# Mutating a nanobody against bacterial GDP-mannose pyrophosphatase

A protein surface built largely from β-strands poses a mixed chemical problem. Its exposed backbone needs hydrogen-bond partners in the proper geometry, its nonpolar side chains need covering, and its charged groups need either water or a polar partner. Here a nanobody meets such a site on a bacterial GDP-mannose pyrophosphatase.

Target sequence: MKPWEVLSAFQLISAPPWLEVFQEKVRLPSGRLIEDFYRVITPDFSVVVAVTLDGRLLMVRGYRHGPQRICLSAPAGLIEPGESPLVAAQRELLEETGYSSSEWVSLGSFTVDSNRQCGTAHIFLAKNTVQIATVKKDDAEELEVELIRPQDFLQAIRGSDVSTLATVGAISLAIAYGLD

Starting nanobody: QVQLVESGGGLVQAGGSLRLSCAVSGRTISDFAMGWFRQAPGKEREFVAGIFASGRVTYVADSAKGRFTISRDNAKNSVYLQMDSLKPEDTALYYCAALAADNGFWTRDPDEYDYWGQGTQVTVSS

Co-folded model of the target and the binder:
Amino acid sequence: MKPWEVLSAFQLISAPPWLEVFQEKVRLPSGRLIEDFYRVITPDFSVVVAVTLDGRLLMVRGYRHGPQRICLSAPAGLIEPGESPLVAAQRELLEETGYSSSEWVSLGSFTVDSNRQCGTAHIFLAKNTVQIATVKKDDAEELEVELIRPQDFLQAIRGSDVSTLATVGAISLAIAYGLD
Amino acid sequence: QVQLVESGGGLVQAGGSLRLSCAVSGRTISDFAMGWFRQAPGKEREFVAGIFASGRVTYVADSAKGRFTISRDNAKNSVYLQMDSLKPEDTALYYCAALAADNGFWTRDPDEYDYWGQGTQVTVSS
């Protein structure tokens, strides 16, 4: 089994850092050509599975424009230029929740879409988080901190409170590893 | 009027690293998709790595994936090839090439490139 070979590409949309769209000409291992394979590049981001001292998941409730509804999500945000994924994770946790941790574990990085790409999610477990600041509400990002028990997470999915794949994947992965 | 000058080649032991540079004069590199190609004795010129004019998207040949990284620095009007974990089969003359990319076009086909450097030799000893 061999990878595809990208022979050429056109950039159809250039709106960095938010969005770049490409039309690629690719050669399959069989030799067959696909003239119009599309890839979409969006920013990389970090996602934090944050666990409080008493074992609860630290979540944020707020509007997400993708699903166009108010959702329960893991703390997350875009990685800024020159910033490592870990630093971005720490910054976003603090900014969105006022919580911090001295104990971080990378759970891996994952391409968002197997065909389009759409960026990379960098997932971290933050253990034993404690509140060190109060969060000032931002007009553009109104978020409310919500603590849930890990065993209640599946019901949050079934009830459609959790509606984004990155949150589903990150929390599920962390629970599978063991939050402790 | 457009000139490309490669530098940074040399002799290195297997497992070592080199960084190639390609300085462009005459025009800004933001006008070009850029590529690195190489040619070993008795072989045809082959694609190594490429970068869009935008500078954010790159392609790397399968033989170099995970080992080579192409980058650009518009302020220095230069393109770079970072080569790590070098192997004897990487021994070749390495060329920088520029493709006028008004429509955001890039290709691995060397015949489509408008300007070429003179090449810089990379020799990897076992």

All structures are computer-generated, and the effects on binding are predicted from them, not measured. Residues are numbered sequentially along each chain, without an antibody numbering scheme.

Initially, the binder's CDR3 loop runs along a target strand, with Gly104, Trp106 and Arg108 making backbone hydrogen bonds to target Gln11, Ala9 and Leu7, respectively. CDR2 lies over target Glu20, Phe22 and Glu24. Each trial mutates the baseline, meaning the best design so far.

## Trial 1: S54H/W106Y/R108Y

The S54H/W106Y/R108Y variant is assessed first, and its predicted binding is far weaker than the baseline's. Binder Trp106 originally rests against target Val6 and Ser8, Arg108 forms a salt bridge with target Glu5, and Ser54 is peripheral. The tyrosines shrink the ring at 106 and remove the charge at 108. Either could hurt, but the variant has no reliable pose to inspect.

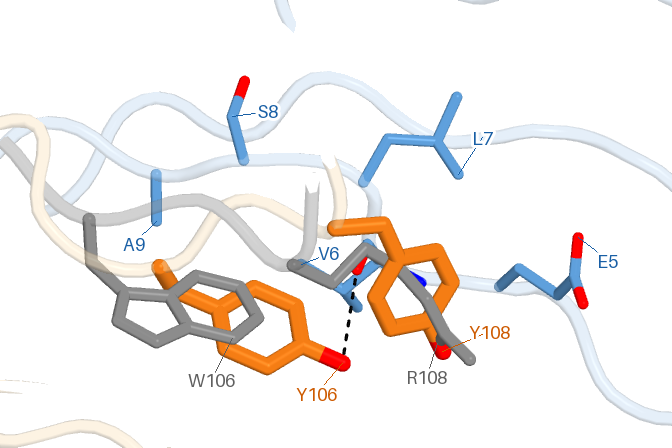
W106Y and R108Y beside target Glu5 through Ala9, with old side chains gray, new ones orange and target residues blue. These views use one predicted model apiece and draw its polar contacts as dashes; the text follows the consensus of the predictions, so the two can differ.

## Trial 2: F52S/R56Q/G104A

If F52S/R56Q/G104A is introduced, binding is predicted to weaken sharply. In the baseline's CDR2, Phe52 covers target Ala9 and Phe22, while Arg56 pairs with target Glu20. Serine offers little nonpolar surface and glutamine no charge, which may be why the variant cannot be placed with confidence. Alanine's effect at 104 is inseparable from theirs.

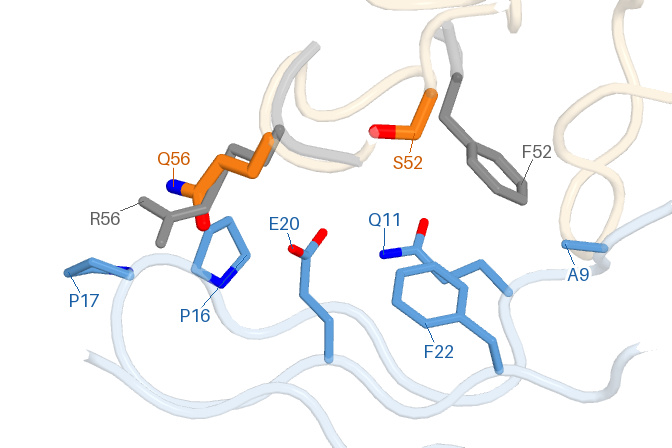
R56Q and F52S with target Ala9, Glu20 and Phe22.

## Trial 3: G104S/T107D/D109Q

Provided G104S/T107D/D109Q is present, the binder's hold is expected to loosen. Binder Ser104 keeps the backbone bond to target Gln11. Asp107, however, loses threonine's hydrogen bond to the target's Leu7 backbone, plausibly because a carboxylate cannot donate one as a hydroxyl can. Gln109 gives up a marginal contact with that leucine, and new packing between binder Val57 and target Ile41 apparently fails to compensate.

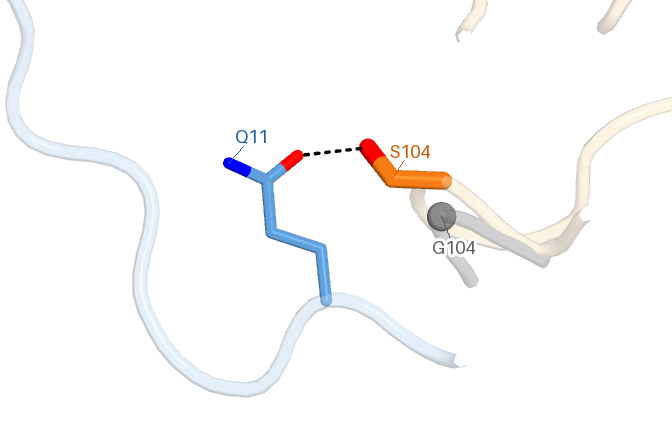
G104S beside target Gln11.

## Trial 4: R56Y/V57P/F105H

For the R56Y/V57P/F105H variant, computed binding is weaker than the baseline's. Binder Tyr56 trades the salt bridge with target Glu20 for packing against Ile41, while Pro57 retains valine's contact with target Phe22. In CDR3, His105 still meets target Phe10, but both it and Thr107 stop packing against target Ser8. The lost charge pair and thinner packing could both contribute.

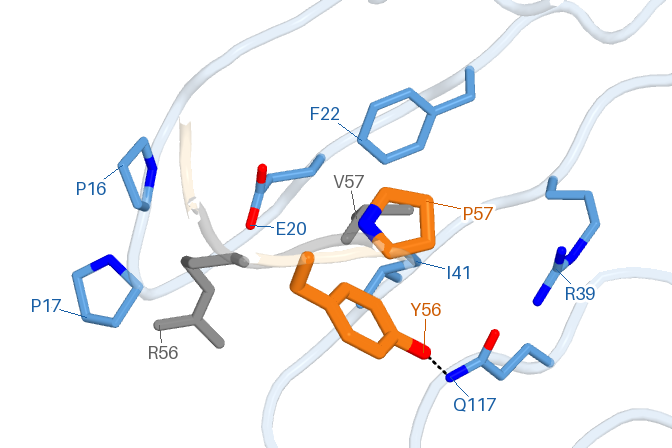
R56Y and V57P with target Glu20, Phe22 and Ile41.

## Trial 5: F52W/R56Q/F105T

If the binder receives F52W/R56Q/F105T, modelled binding falls steeply. No dependable pose emerges, leaving only the old contacts as a guide. Tryptophan may crowd the space that binder Phe52 fills beside target Phe22, and glutamine cannot keep the salt bridge to target Glu20. Threonine is probably too short to replace binder Phe105 across target Ser8 and Phe10.

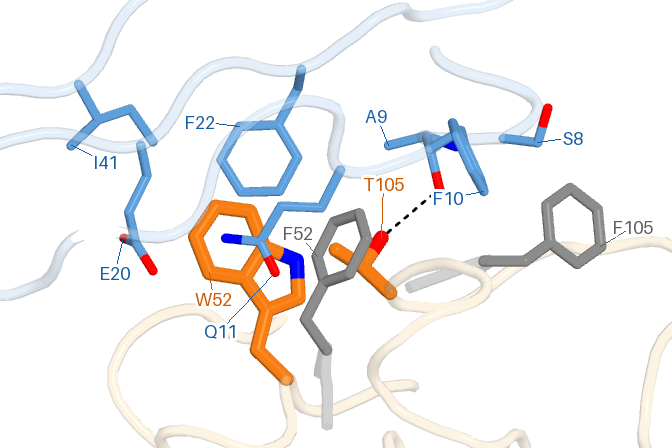
F52W and F105T with target Ser8, Ala9, Phe10 and Phe22.

## Trial 6: A33T/A53P/R108T

With A33T/A53P/R108T present, the predicted hold loosens. Binder Thr108 still hydrogen-bonds to and rests against target Leu7, but loses arginine's packing and salt bridge with Glu5, a likely cost. Binder positions 33 (CDR1) and 53 (CDR2) make no lasting target contact before or after. Elsewhere, binder Trp106 gains contact with target Leu7, and Phe52 leaves target Ala9.

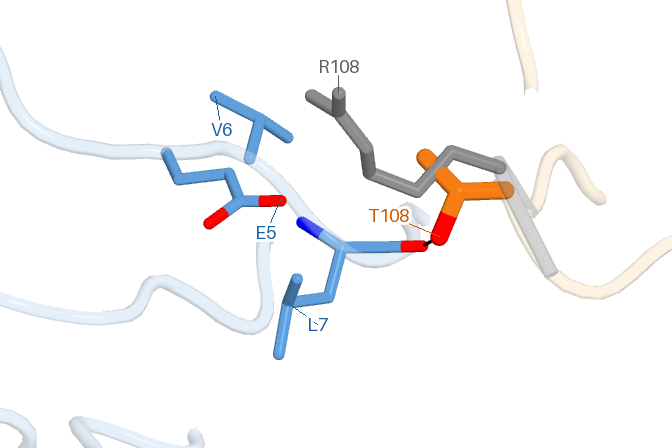
R108T with target Glu5, Val6 and Leu7.

## Trial 7: F52H/Y59M/D109Y

Here the variant is F52H/Y59M/D109Y, and its predicted binding is much weaker than the baseline's. Binder Tyr59, in CDR2, normally lies against target Val6 and hydrogen-bonds to Glu24, using a hydroxyl that methionine lacks. Histidine makes position 52 more polar beside target Phe22, and Tyr109 adds bulk near target Leu7. The pose is too uncertain to show which matters.

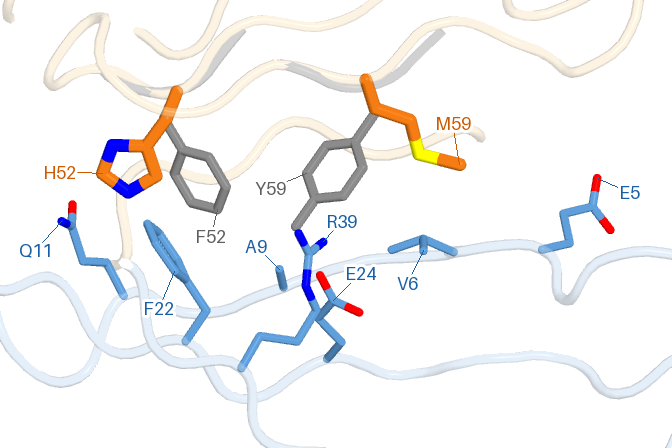
Y59M and F52H overlaid on the baseline pose, with target Val6, Phe22 and Glu24.

## Trial 8: R56Y/F105L/W106L

If R56Y/F105L/W106L is introduced, binding is expected to weaken greatly. The binder's adjacent CDR3 rings originally cover target Val6, Ser8 and Phe10. Leucines remain hydrophobic but lack those broad, flat faces, so shape may matter here. The salt bridge to target Glu20 is also removed, however, and the model settles on no clear arrangement.

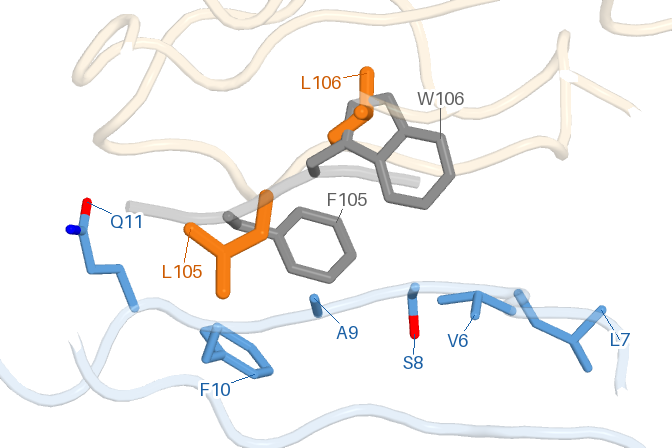
F105L and W106L overlaid on the baseline pose, with target Val6 through Gln11.

## Trial 9: Y59D/N103E/W106Q

Provided the binder carries Y59D/N103E/W106Q, its modelled hold loosens drastically. Binder Tyr59 and Trp106 both lean on target Val6 in the baseline, and both rings disappear. Asp59 could also repel target Glu24. Binder Asn103 only grazes target Phe10 and Gln11, and without a trustworthy pose the effect of glutamate there is unclear.

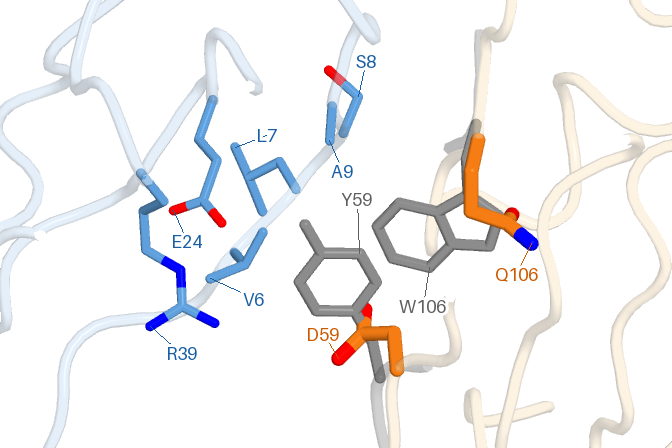
W106Q and Y59D with target Val6, Ser8 and Glu24.

## Trial 10: F52D/G104R/T107N

The F52D/G104R/T107N variant is predicted to bind far more weakly than the baseline. Aspartate puts a charge where binder Phe52 meets the target's nonpolar Ala9 and Phe22. Arginine adds bulk where the binder's backbone approaches target Gln11, and asparagine may not reproduce threonine's bond to target Leu7. These remain inferences, since the variant's placement is unresolved.

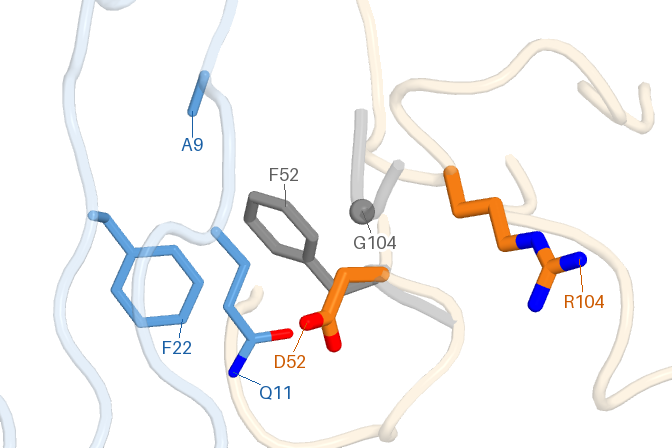
F52D and G104R overlaid on the baseline pose, with target Ala9, Gln11 and Phe22.

## Trial 11: Y59R/F105V/R108W

If Y59R/F105V/R108W goes into the binder, computed binding weakens severely. Arg59 might seem a good partner for target Glu24, but it sacrifices the ring lying against target Val6. Meanwhile, Val105 offers less surface to target Phe10, and Trp108 cannot form a salt bridge with target Glu5. No convincing pose is available to separate these possibilities.

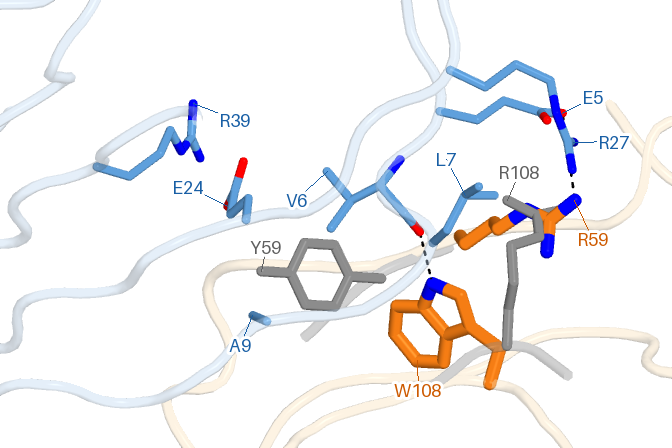
Y59R and R108W with target Glu5, Val6, Leu7 and Glu24.

## Trial 12: S54T/Y59S/D109P

With S54T/Y59S/D109P in place, the hold is predicted to loosen greatly. Binder Ser59 keeps a hydroxyl but probably cannot reach target Glu24 or cover Val6 as tyrosine does. Binder positions 54 and 109 originally only skim the target, though proline could distort CDR3. The pose is again uncertain, and the starting design remains the baseline.

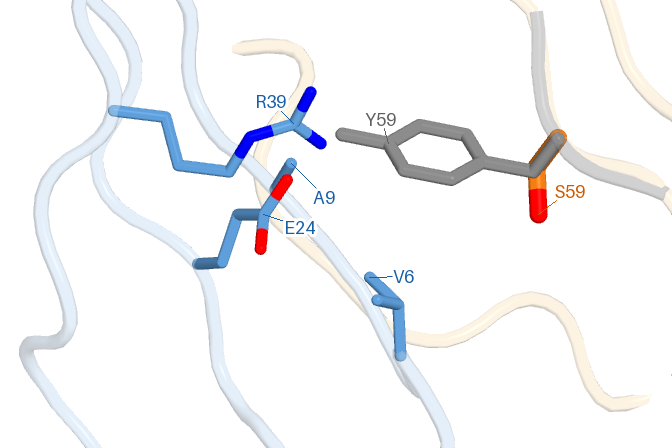
Y59S overlaid on the baseline pose, with target Val6, Ala9, Glu24 and Arg39.

## Trial 13: F52L/A53P/A100S

The variant assessed here is F52L/A53P/A100S, and its predicted binding is stronger than the baseline's. Binder Leu52 keeps nonpolar contact with target Phe22 while giving up Ala9. Neither Pro53 nor CDR3's Ser100 steadily touches the target, just like the alanines they replace. Yet binder Ser54 gains a hydrogen bond to target Glu20, and Val57 reaches target Ile41, suggesting that CDR2 sits differently.

Proline might shape that loop by restricting its backbone, but it also appears in the weaker variant of trial 6 and cannot be credited alone. All three mutations enter the baseline.

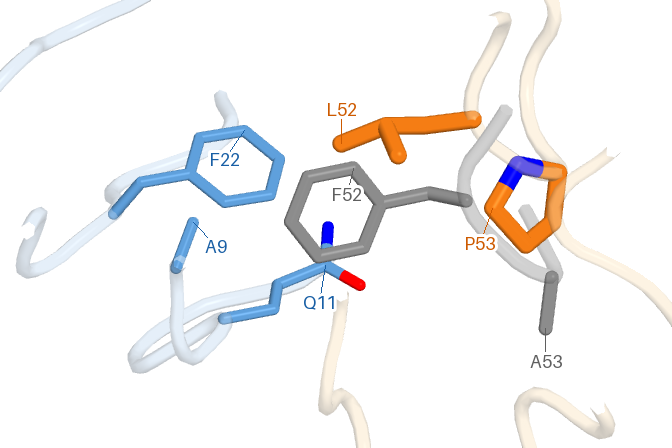
F52L and A53P with target Ala9, Gln11 and Phe22.

## Trial 14: A33I/L52F/L99I

If A33I/L52F/L99I is introduced into this new baseline, binding is predicted to improve. The binder's restored Phe52 touches target Gln11 as well as Phe22, whereas leucine reaches only Phe22. Binder Ser54 now also rests against target Pro16, and Tyr59 against target Ala9.

Binder positions 33 and 99 have no persistent target contact before or after, so any contribution from the isoleucines is probably indirect, perhaps through support of the loops. This variant becomes the baseline, retaining Pro53 and Ser100.

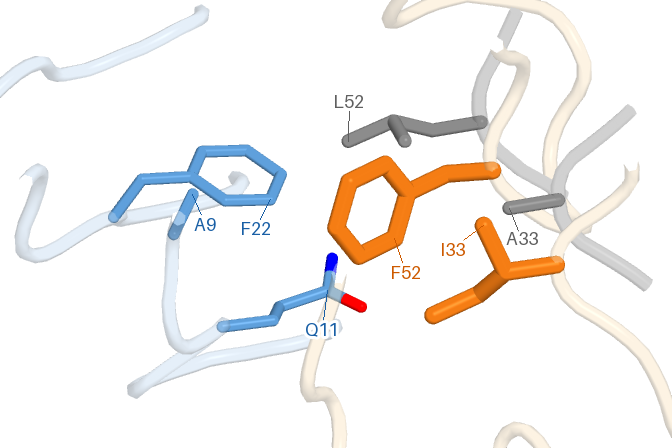
L52F and A33I with target Ala9, Gln11 and Phe22.

## Trial 15: F52S/S54T/R56K

Provided F52S/S54T/R56K is present, the hold is expected to loosen sharply. Serine again removes the binder's ring from target Phe22, and no reliable pose results. The conservative changes may matter too. Threonine's extra methyl could disturb the fit of binder Ser54 against target Pro16 and Glu20, and lysine replaces an arginine that now lies against target Pro17.

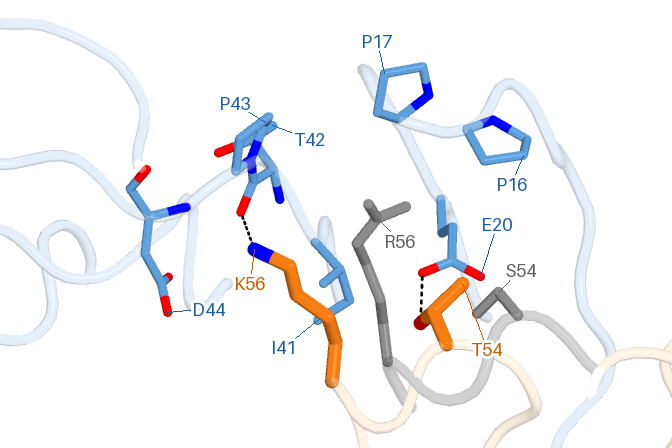
R56K and S54T with target Pro16, Pro17 and Glu20.

## Trial 16: F52L/F105Y/R108Y

For F52L/F105Y/R108Y, modelled binding is far weaker than the baseline's. Binder Tyr105 preserves the packing against target Ser8 and Phe10, while Leu52 keeps target Phe22 but loses Gln11. Tyr108 retains its contacts with target Leu7, yet forfeits the packing and salt bridge with Glu5 and a hydrogen bond to the Val6 backbone. As in trial 6, losing arginine is a plausible cause, though not an isolated one.

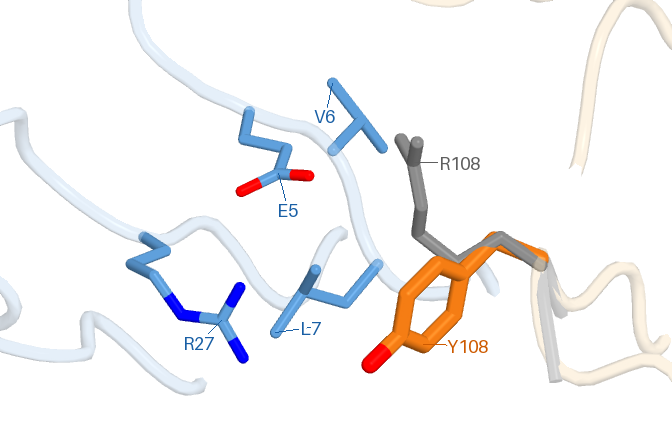
R108Y with target Glu5, Val6, Leu7 and Arg27.

## Trial 17: I33M/T58I/F105K

If I33M/T58I/F105K is introduced, predicted binding drops steeply. Lysine puts a flexible, charged chain where the binder's Phe105 ring covers target Ser8 and Phe10, probably a poor substitute. Binder Ile33 and Thr58 have no stable target contacts, but replacing them could alter the loops. The variant lacks a credible pose, and the baseline stands.

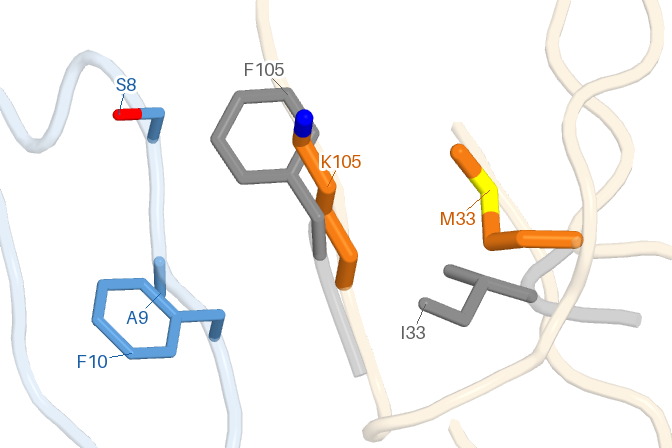
F105K and I33M with target Ser8, Ala9 and Phe10.

## The resulting design and what the target wants

The best design is that of trial 14, which carries A33I/A53P/L99I/A100S relative to the start and is predicted to bind far more strongly.

Final sequence: QVQLVESGGGLVQAGGSLRLSCAVSGRTISDFIMGWFRQAPGKEREFVAGIFPSGRVTYVADSAKGRFTISRDNAKNSVYLQMDSLKPEDTALYYCAAISADNGFWTRDPDEYDYWGQGTQVTVSS

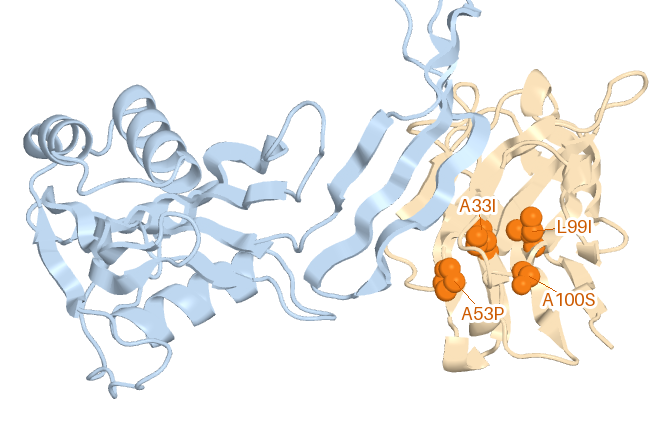
The whole final complex, with the target pale blue, the binder pale orange and side chains that differ from the start as orange spheres.

Because mutations always arrive in groups, preferences at single positions are inferences. In CDR3, the predictions favor keeping the backbone bonds from binder positions 104, 106 and 108 to the target strand. They also favor aromatic rings at 105 and 106, threonine's hydroxyl at 107, and arginine at 108 facing target Glu5.

In CDR2, they favor a nonpolar residue at 52 against target Phe22, with phenylalanine in the best design and leucine workable in one setting. Tyr59 supplies both a ring for target Val6 and a hydroxyl for Glu24, while the small Ser54 bonds to target Glu20 and Val57 covers target Phe22 and Ile41.

The predictions disfavor combinations that put polar residues at 52, strip the rings from 59, 105 or 106, or remove the charge at 108. They favor keeping these contact residues and adjusting the nearby positions that may hold them in place.